Biochemist: The target is a carboxymuconolactone decarboxylase-like domain-containing protein from Mucorales: MTTLNFPQDIPHVYRLVEESIDTSSESEEQKLLDKVQVTMRLREGLLKTFIASGFPKTINALQHLSSATPDEVRAHLTNTPIRSEQSWEEVQDQRERGRALFGKIYERHTHRILNNMHTFYPDLAQAALHQLYGPILSETSVINARETSLVVVAGLMAQDLPDQLRGHVYGAIHNGSTKDELNRVEKLVGLLSSHYQVDYKPPSKL

The starting nanobody, numbered sequentially along its chain, is: QVQLVESGGGLVQPGRSLRLSCAASGYNSKFILFAWYRQAPGKQRELVASIINGDGTIYADSVKGRFTISRDNGKNTVYLQMNSLKPEDTAVYYCNVNFTNYWGQGTQVTVSS

Predicted starting complex, target first:
């Protein structure tokens, strides 16, 4: 929805999830905790679409999620960033885990891909590692590396970026995704693209 | 793997206090949400309290005003301060982190005259 620029439907998805929680046999306190948990996961997943959707679409998606979030759930969400940058050591830790994630995604191709980006523009290679992979993609306290890879793959499928998509499909498998999960993501993107009447070119191979 | 070690339980008289601790380690080592659950004999495990990133708290109605959840800033340790204990608080207390299925051994709390 975010990458396709239809963030106004995010509240409908949130309501369906909310109804599913409300019909469970759990205590009201557990239902509230479950809503807080799913809201935290949706916030993080939407932030991670930034790599594929760009900042304006990500802002709009998070605005719609925020508007759909009940006040009692919002009151229990954190008000401080989970990505702490209080010291140089913390920044260096983020950069190191971003480099590690990049290497896990691209494995033996890592050096070649970084060198190519550097050749295009040295700041491109630095921005990819220090601004995207470090702080945004490698943060796994809310959604893990497998789930992060599935979010990125979905965004790339929606934008018809086959070269970037291929790298991240392999990276998703390296982070523990299955081919069945990737096929289900492709079907979902296809269904949403058809629903919104958006031109969609499914990948030739997952 | 995630490891959870609960401590601080014991046998106490009604009206007394206990402080439980949970040390979390392993995978990622950055935990955003901590929760205390309890399970009385013959009953299902139930939520007691949760804390998100050190400030967002949820309490079961049965413990509001008596129990306080807290954590060390920047550490993976969560606490449950249990005041004005009642016999119905008797249970094994478990902690849980980041919506995982990992559970520690628990710590027994017994409130009895």
């Amino acid at each position: 929805m975010t990458t396709l620029n239809f963030p106004q439907d995010i509240p409908h998805v949130y309501r369906l999830v909310e109804e599913s929680i409300d019909t469970s046999s759990e205590s009201e306190e557990q239902k509230l905790l479950d809503k807080v948990q799913v809201t935290m996961r949706l916030r993080e997943g939407l932030l991670k679409t930034f790599i594929a959707s760009g900042f304006p679409k990500t802002i709009n998606a998070l605005q719609h999620l925020s508007s759909a979030t009940p006040d009692e759930v919002r009151a229990h969400l954190t008000n401080t960033p989970i990505r702490s940058e209080q010291s140089w050591e913390e920044v260096q830790d983020q950069r190191e885990r971003g480099r590690a994630l990049f290497g896990k995604i691209y494995e033996r191709h890592t050096h070649r891909i970084l060198n190519n980006m550097h050749t295009f523009y040295p700041d491109l290679a630095q921005a990819a590692l220090h601004q995207l992979y470090g702080p945004i993609l490698s943060e796994t306290s809310v959604i893990n590396a497998r789930e992060t890879s599935l979010v990125v793959v979905a965004g790339l499928m929606a934008q018809d970026l086959p070269d970037q998509l291929r790298g991240h499909v392999y990276g998703a498998i390296h982070n523990g995704s299955t081919k069945d999960e990737l096929n289900r993501v492709e079907k979902l993107v296809g269904l949403l693209s058809s629903h919104y009447q958006v031109d969609y070119k499914p990948p030739s191979k997952l | 793997q995630v490891q959870l070690v609960e401590s601080g339980g014991g046998l106490v008289q009604p009206g007394r206090s206990l402080r439980l601790s949970c040390a979390a380690s392993g995978y990622n080592s950055k935990f955003i949400l901590f929760a205390w659950y309890r399970q009385a004999p013959g009953k299902q495990r139930e939520l007691v309290a949760s804390i998100i990133n050190g400030d967002g708290t949820i309490y079961a109605d049965s413990v509001k005003g008596r129990f306080t959840i807290s954590r060390d800033n920047g550490k993976n340790t969560v606490y449950l301060q249990m005041n004005s204990l009642k016999p119905e608080d008797t249970a094994v207390y478990y902690c849980n982190v980041n919506f995982t299925n990992y559970w520690g051994q628990g710590t027994q709390v017994t409130v009895s005259s």

Structural biologist: All the structures and binding effects here are computed predictions rather than laboratory measurements.

Biochemist: Is predicted binding lost with K30E+I32T+L33A?

Structural biologist: Yes, it declines sharply. In the starting CDR1, Lys30 hydrogen-bonds to the backbone of target Ile82, Ile32 packs against target Met40, Ile82 and Ser141, and Leu33 grazes target Leu33 and Gln37. The variant has no reliable pose. Reversing a charge and shrinking two hydrophobic side chains could each contribute.

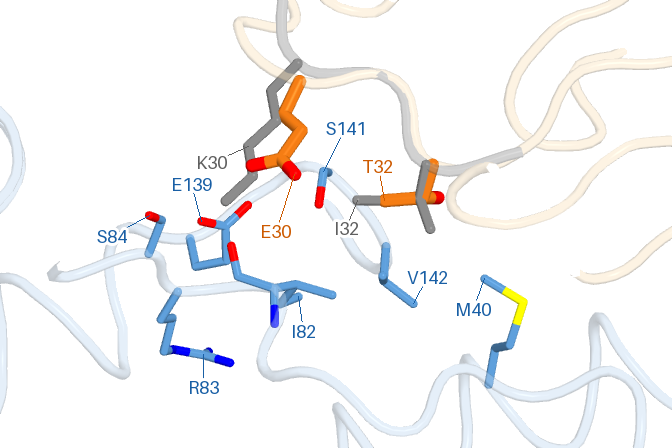
K30E and I32T near target Met40, Ile82 and Ser141, with old side chains gray, new ones orange and target residues blue. In every panel, a dashed line is a polar contact in that particular model; the discussion ignores those that don't recur across predictions.

Biochemist: Is modelled binding lower or higher after G56D?

Structural biologist: Lower. Gly56, in CDR2, only brushes target His76, and with aspartate the binder cannot be placed confidently. A short, negatively charged side chain may be hard to accommodate there.

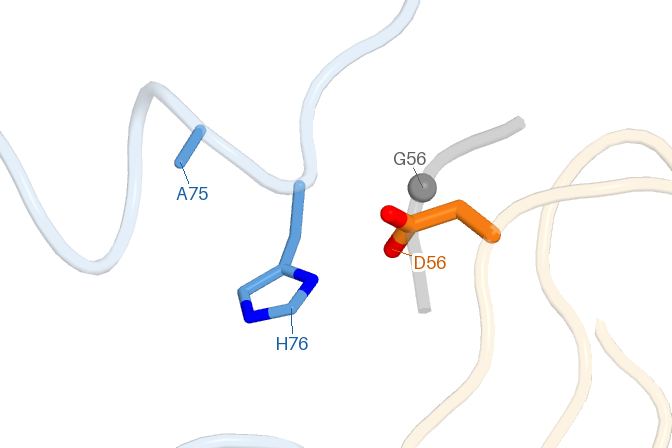
G56D beside target Ala75 and His76.

Biochemist: A colleague thinks S50N+T57K+I58V binds more poorly than the current lead. Is that the prediction?

Structural biologist: Yes, and by a wide margin. In the lead's CDR2, Ser50 rests on target Leu33, the backbone of Thr57 hydrogen-bonds to target His76, and Ile58 packs against target Leu32, Leu33 and His76. No dependable pose emerges, and this variant alone cannot separate the swaps.

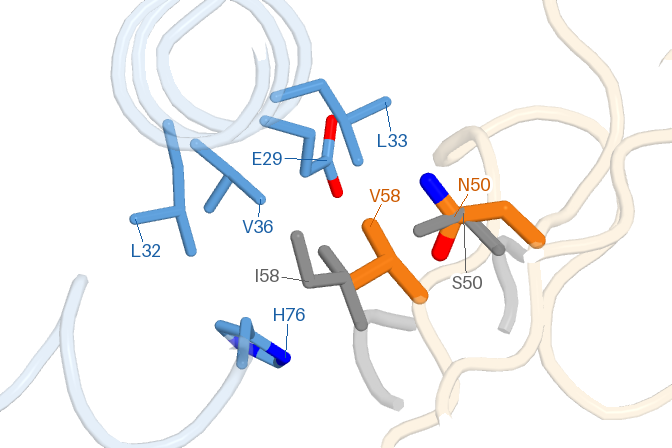
I58V and S50N near target Leu32, Leu33 and His76.

Biochemist: Does G56I cost predicted binding?

Structural biologist: Yes, it declines. Glycine's glancing contact with target His76 gives way to an uncertain pose. Like aspartate, isoleucine branches close to the backbone, which might crowd this spot.

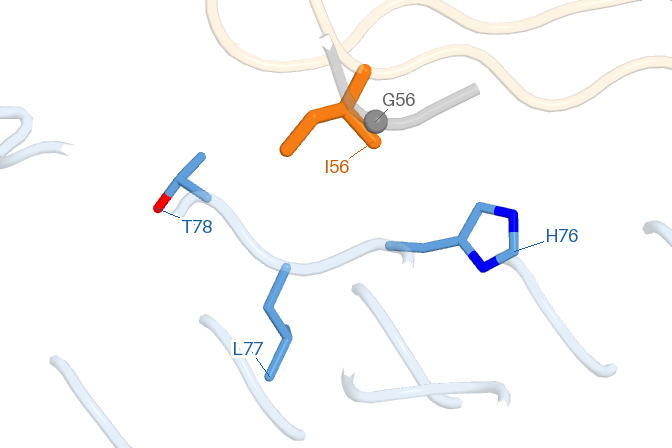
G56I beside target His76, Leu77 and Thr78.

Biochemist: Is computed binding lower or higher after F99S?

Structural biologist: Neither; essentially the same. Phe99, in CDR3, packs against target Gln37 and Met40, whereas serine hydrogen-bonds to Gln37. Binder Asn28 also gains a hydrogen bond to the backbone of target Thr140, and the backbone of binder Asn98 gains one to target Gln37. These polar contacts may offset the lost packing. We keep phenylalanine.

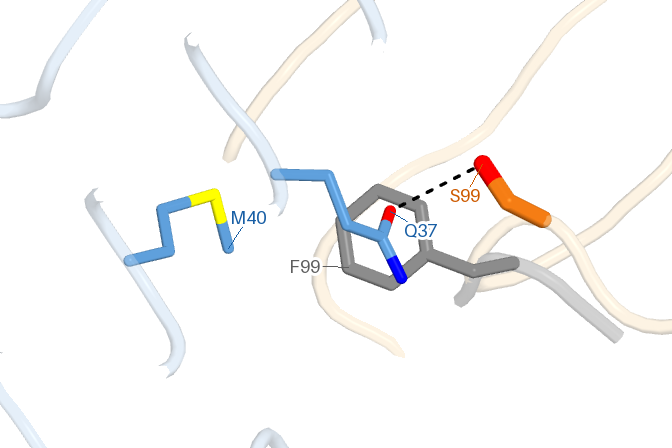
F99S with target Gln37 and Met40.

Biochemist: My colleague expects I58H to bind more poorly than the current lead. Do you agree?

Structural biologist: Yes, it is predicted to be far weaker. Ile58 sits against target Leu32, Leu33 and His76, while histidine yields no trustworthy pose. A flat, polar ring probably suits those leucines poorly.

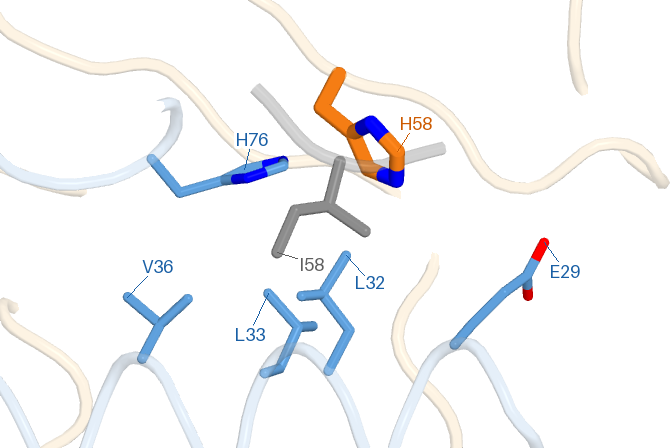
I58H near target Leu32, Leu33 and His76.

Biochemist: Is modelled binding lost with I58V alone?

Structural biologist: Yes, it falls steeply, again without a convincing pose. Valine keeps isoleucine's hydrophobic, branched character but is one carbon shorter, so the packing against target Leu32, Leu33 and His76 seems to need that reach. This swap could suffice to explain the earlier S50N+T57K+I58V result.

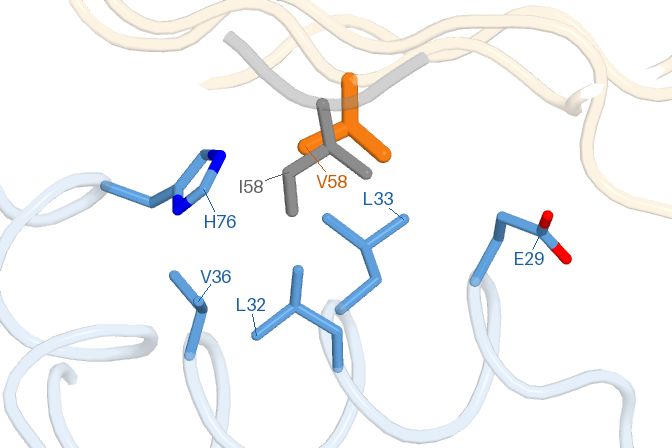
I58V near target Leu32, Leu33 and His76.

Biochemist: Does K30I leave predicted binding lower or higher?

Structural biologist: Much lower. Isoleucine has no side-chain donor to replace the hydrogen bond from Lys30 to the backbone of target Ile82, and the pose becomes unreliable. That bond looks like an anchor for CDR1.

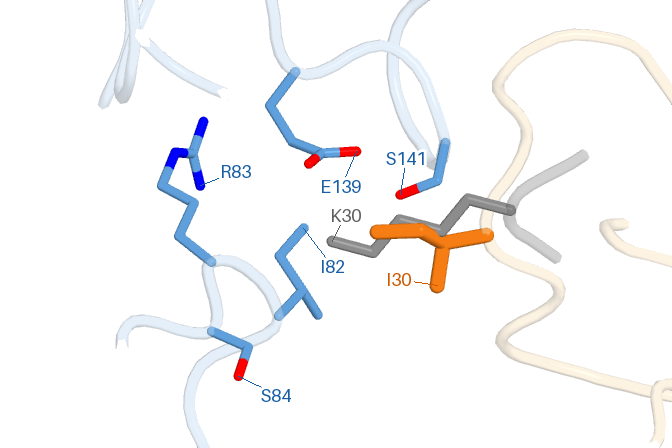
K30I near target Ile82, Glu139 and Ser141.

Biochemist: Is G56K expected to bind more poorly than the current lead, as my colleague thinks?

Structural biologist: No, it is predicted to bind more strongly. Where glycine hardly reaches target His76, lysine packs against it. Its long, flexible, unbranched chain can presumably lie along the surface in a way aspartate and isoleucine cannot. This becomes the current lead.

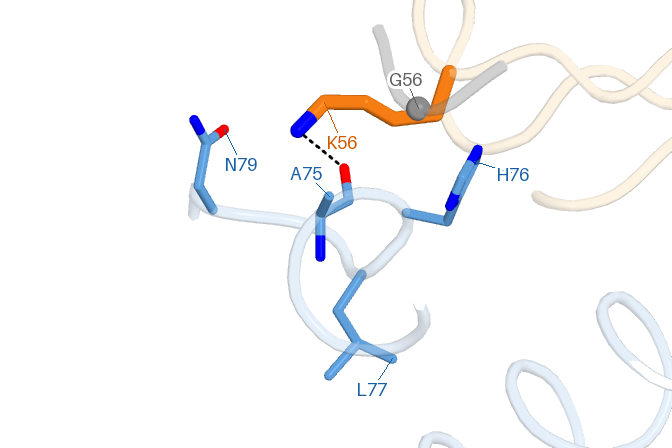
G56K with target His76, Leu77 and Asn79.

Biochemist: Is computed binding lost with N53S+K56F+F99N?

Structural biologist: Yes, it drops heavily. In the lead, Asn53 of CDR2 packs on target Thr78, Lys56 on target His76, and Phe99 on target Gln37. The variant cannot be placed with confidence. A rigid ring at 56 might fit less well than lysine, but the cause remains unresolved.

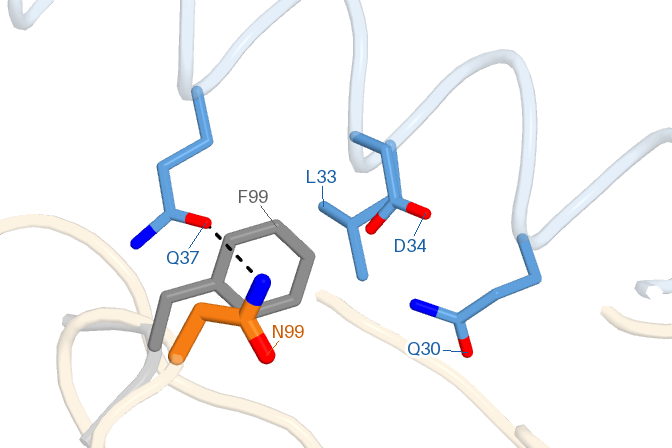
F99N near target Leu33, Asp34 and Gln37.

Biochemist: Is predicted binding lower or higher after I58V+F99V?

Structural biologist: Lower. In this lead, Ile58 contacts target Glu29, Leu32, Leu33 and His76; valine retains only Glu29. Val99 keeps phenylalanine's contact with target Gln37 and adds target Leu33, while binder Asn53 gains a hydrogen bond to target Thr78. Given the result for I58V alone, the lost packing at 58 is the likelier cause.

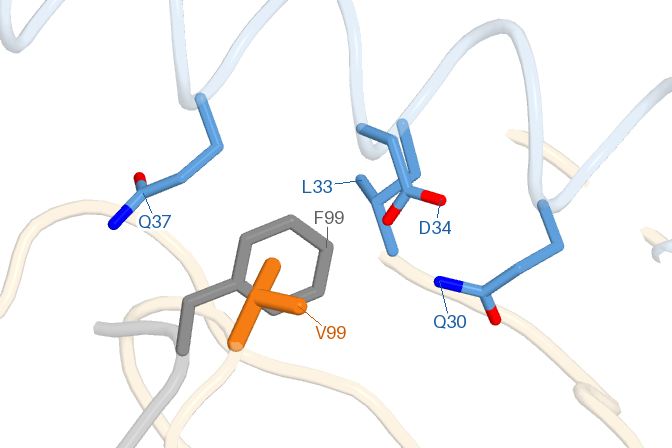
F99V near target Leu33 and Gln37.

Biochemist: My colleague thinks F31I+F99W binds more poorly than the current lead. What is your view?

Structural biologist: No, modelled binding is stronger. Position 31, in CDR1, makes no lasting target contact with either residue. Phe99 packs only on target Gln37 here, but tryptophan spreads across target Leu33, Val36, Gln37 and Met40 and hydrogen-bonds to the backbone of that leucine. A broad ring carrying a donor suits this largely hydrophobic helix face, which points to tryptophan, though neither swap is isolated. Both carry forward.

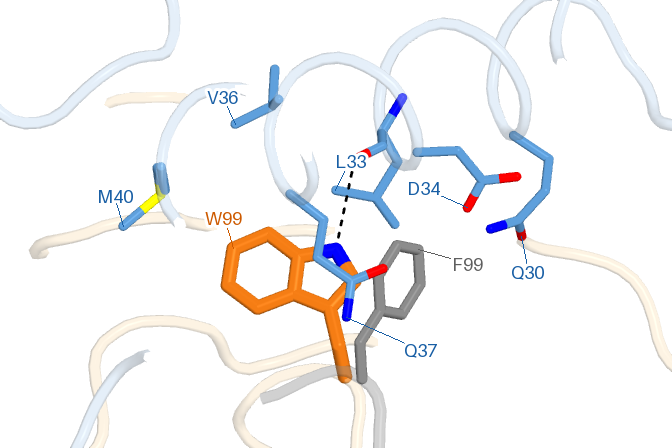
F99W against target Leu33, Val36, Gln37 and Met40.

Biochemist: Is predicted binding lost with I58K?

Structural biologist: Yes, it declines greatly. Of isoleucine's contacts with target Glu29, Leu32, Leu33 and His76, lysine keeps only Leu32. The backbone hydrogen bond from binder Thr57 to target His76 disappears too. Despite the acidic Glu29 nearby, a positive charge apparently cannot replace a snug hydrophobic fit.

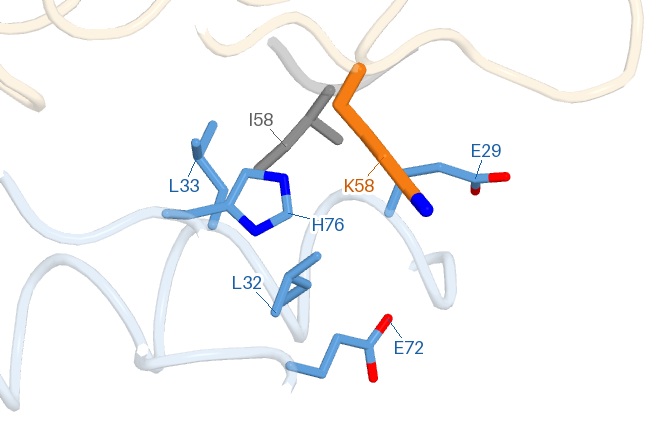
I58K near target Glu29, Leu32, Leu33 and His76.

Biochemist: Is computed binding lower or higher after S50L+I58L?

Structural biologist: Lower. Leu50 packs on target Leu33 as serine does, but Leu58 keeps only target Glu29 and Leu32, giving up Leu33 and His76. Binder Ile52 gains packing on target His76, and binder Asn53 trades its hydrogen bond to target Thr80 for one to the His76 backbone. Binder Ser29 loses its packing on target Ser141, and framework Leu47 its packing on target Leu33. Added bulk at 50 or different branching at 58 may be shifting the interface.

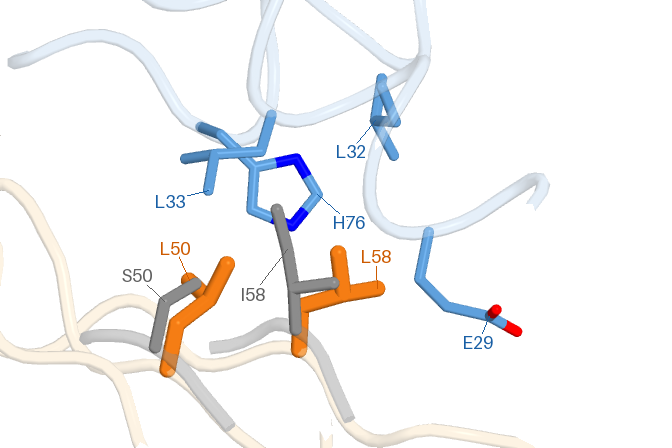
I58L and S50L near target Glu29, Leu32, Leu33 and His76.

Biochemist: Does N28E+S29P+N53S bind more poorly than the current lead, as my colleague suspects?

Structural biologist: No, it is predicted to bind better, and becomes the current lead. In CDR1, neither Asn28 nor Glu28 holds a steady target contact. Pro29 keeps serine's packing on target Ser141 but loses its hydrogen bond to target Thr140. Asn53 packs on target Thr78 and hydrogen-bonds to Thr80, whereas Ser53 just skims Thr78. These contacts do not explain the gain. Proline might stiffen CDR1 usefully, but that is conjecture.

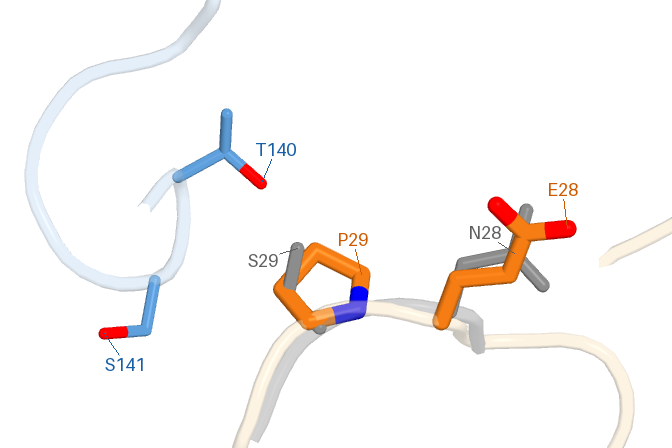
S29P and N28E near target Thr140 and Ser141.

Biochemist: Is modelled binding lost with K30F?

Structural biologist: Yes, it declines, so lysine stays. The hydrogen bond from Lys30 to the backbone of target Ile82 goes, and Phe30 instead bonds through its own backbone to target Ser141. As with isoleucine, the missing side-chain donor probably matters.

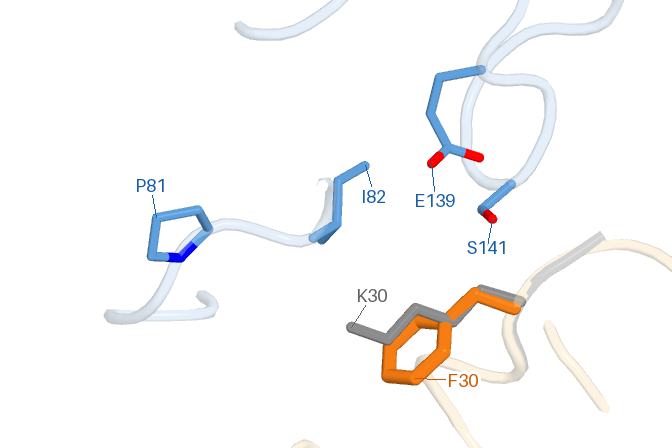
K30F near target Pro81, Ile82 and Ser141.

Biochemist: Which design is best overall?

Structural biologist: The one carrying N28E+S29P+F31I+N53S+G56K+F99W. It has a confidently modelled interface and far better predicted binding than the start. Its sequence is: QVQLVESGGGLVQPGRSLRLSCAASGYEPKIILFAWYRQAPGKQRELVASIISGDKTIYADSVKGRFTISRDNGKNTVYLQMNSLKPEDTAVYYCNVNWTNYWGQGTQVTVSS

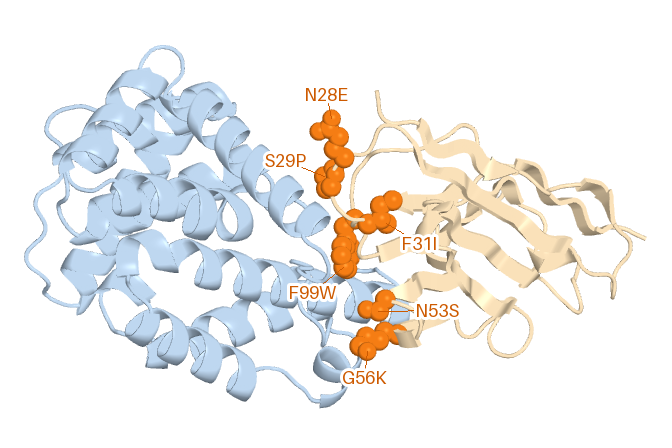
The final complex, with the target pale blue, the binder pale orange and side chains that differ from the start as orange spheres.

Biochemist: So what does this target want from a binder?

Structural biologist: The predictions favor well-fitted hydrophobic packing on its helices, supported by hydrogen bonds to its backbone. Binder position 58 prefers isoleucine, against target Glu29, Leu32, Leu33 and His76. At binder position 99, serine is tolerated, but the best design has tryptophan covering target Leu33, Val36, Gln37 and Met40. Lysine is favored at binder position 30, bonding to the backbone of target Ile82, and at 56, where it finally lies along target His76, Leu77 and Asn79.

Around these, binder Ile32 packs on target Met40, Ile82 and Ser141, binder Asn98 bonds to the backbone of that serine, and framework Tyr37 and Leu47 meet target Gln30 and Leu33, respectively. Their individual importance is untested.

The predictions argue against shorter, polar or charged residues at binder position 58, hydrophobic replacements for binder Lys30, and aspartate or isoleucine at 56.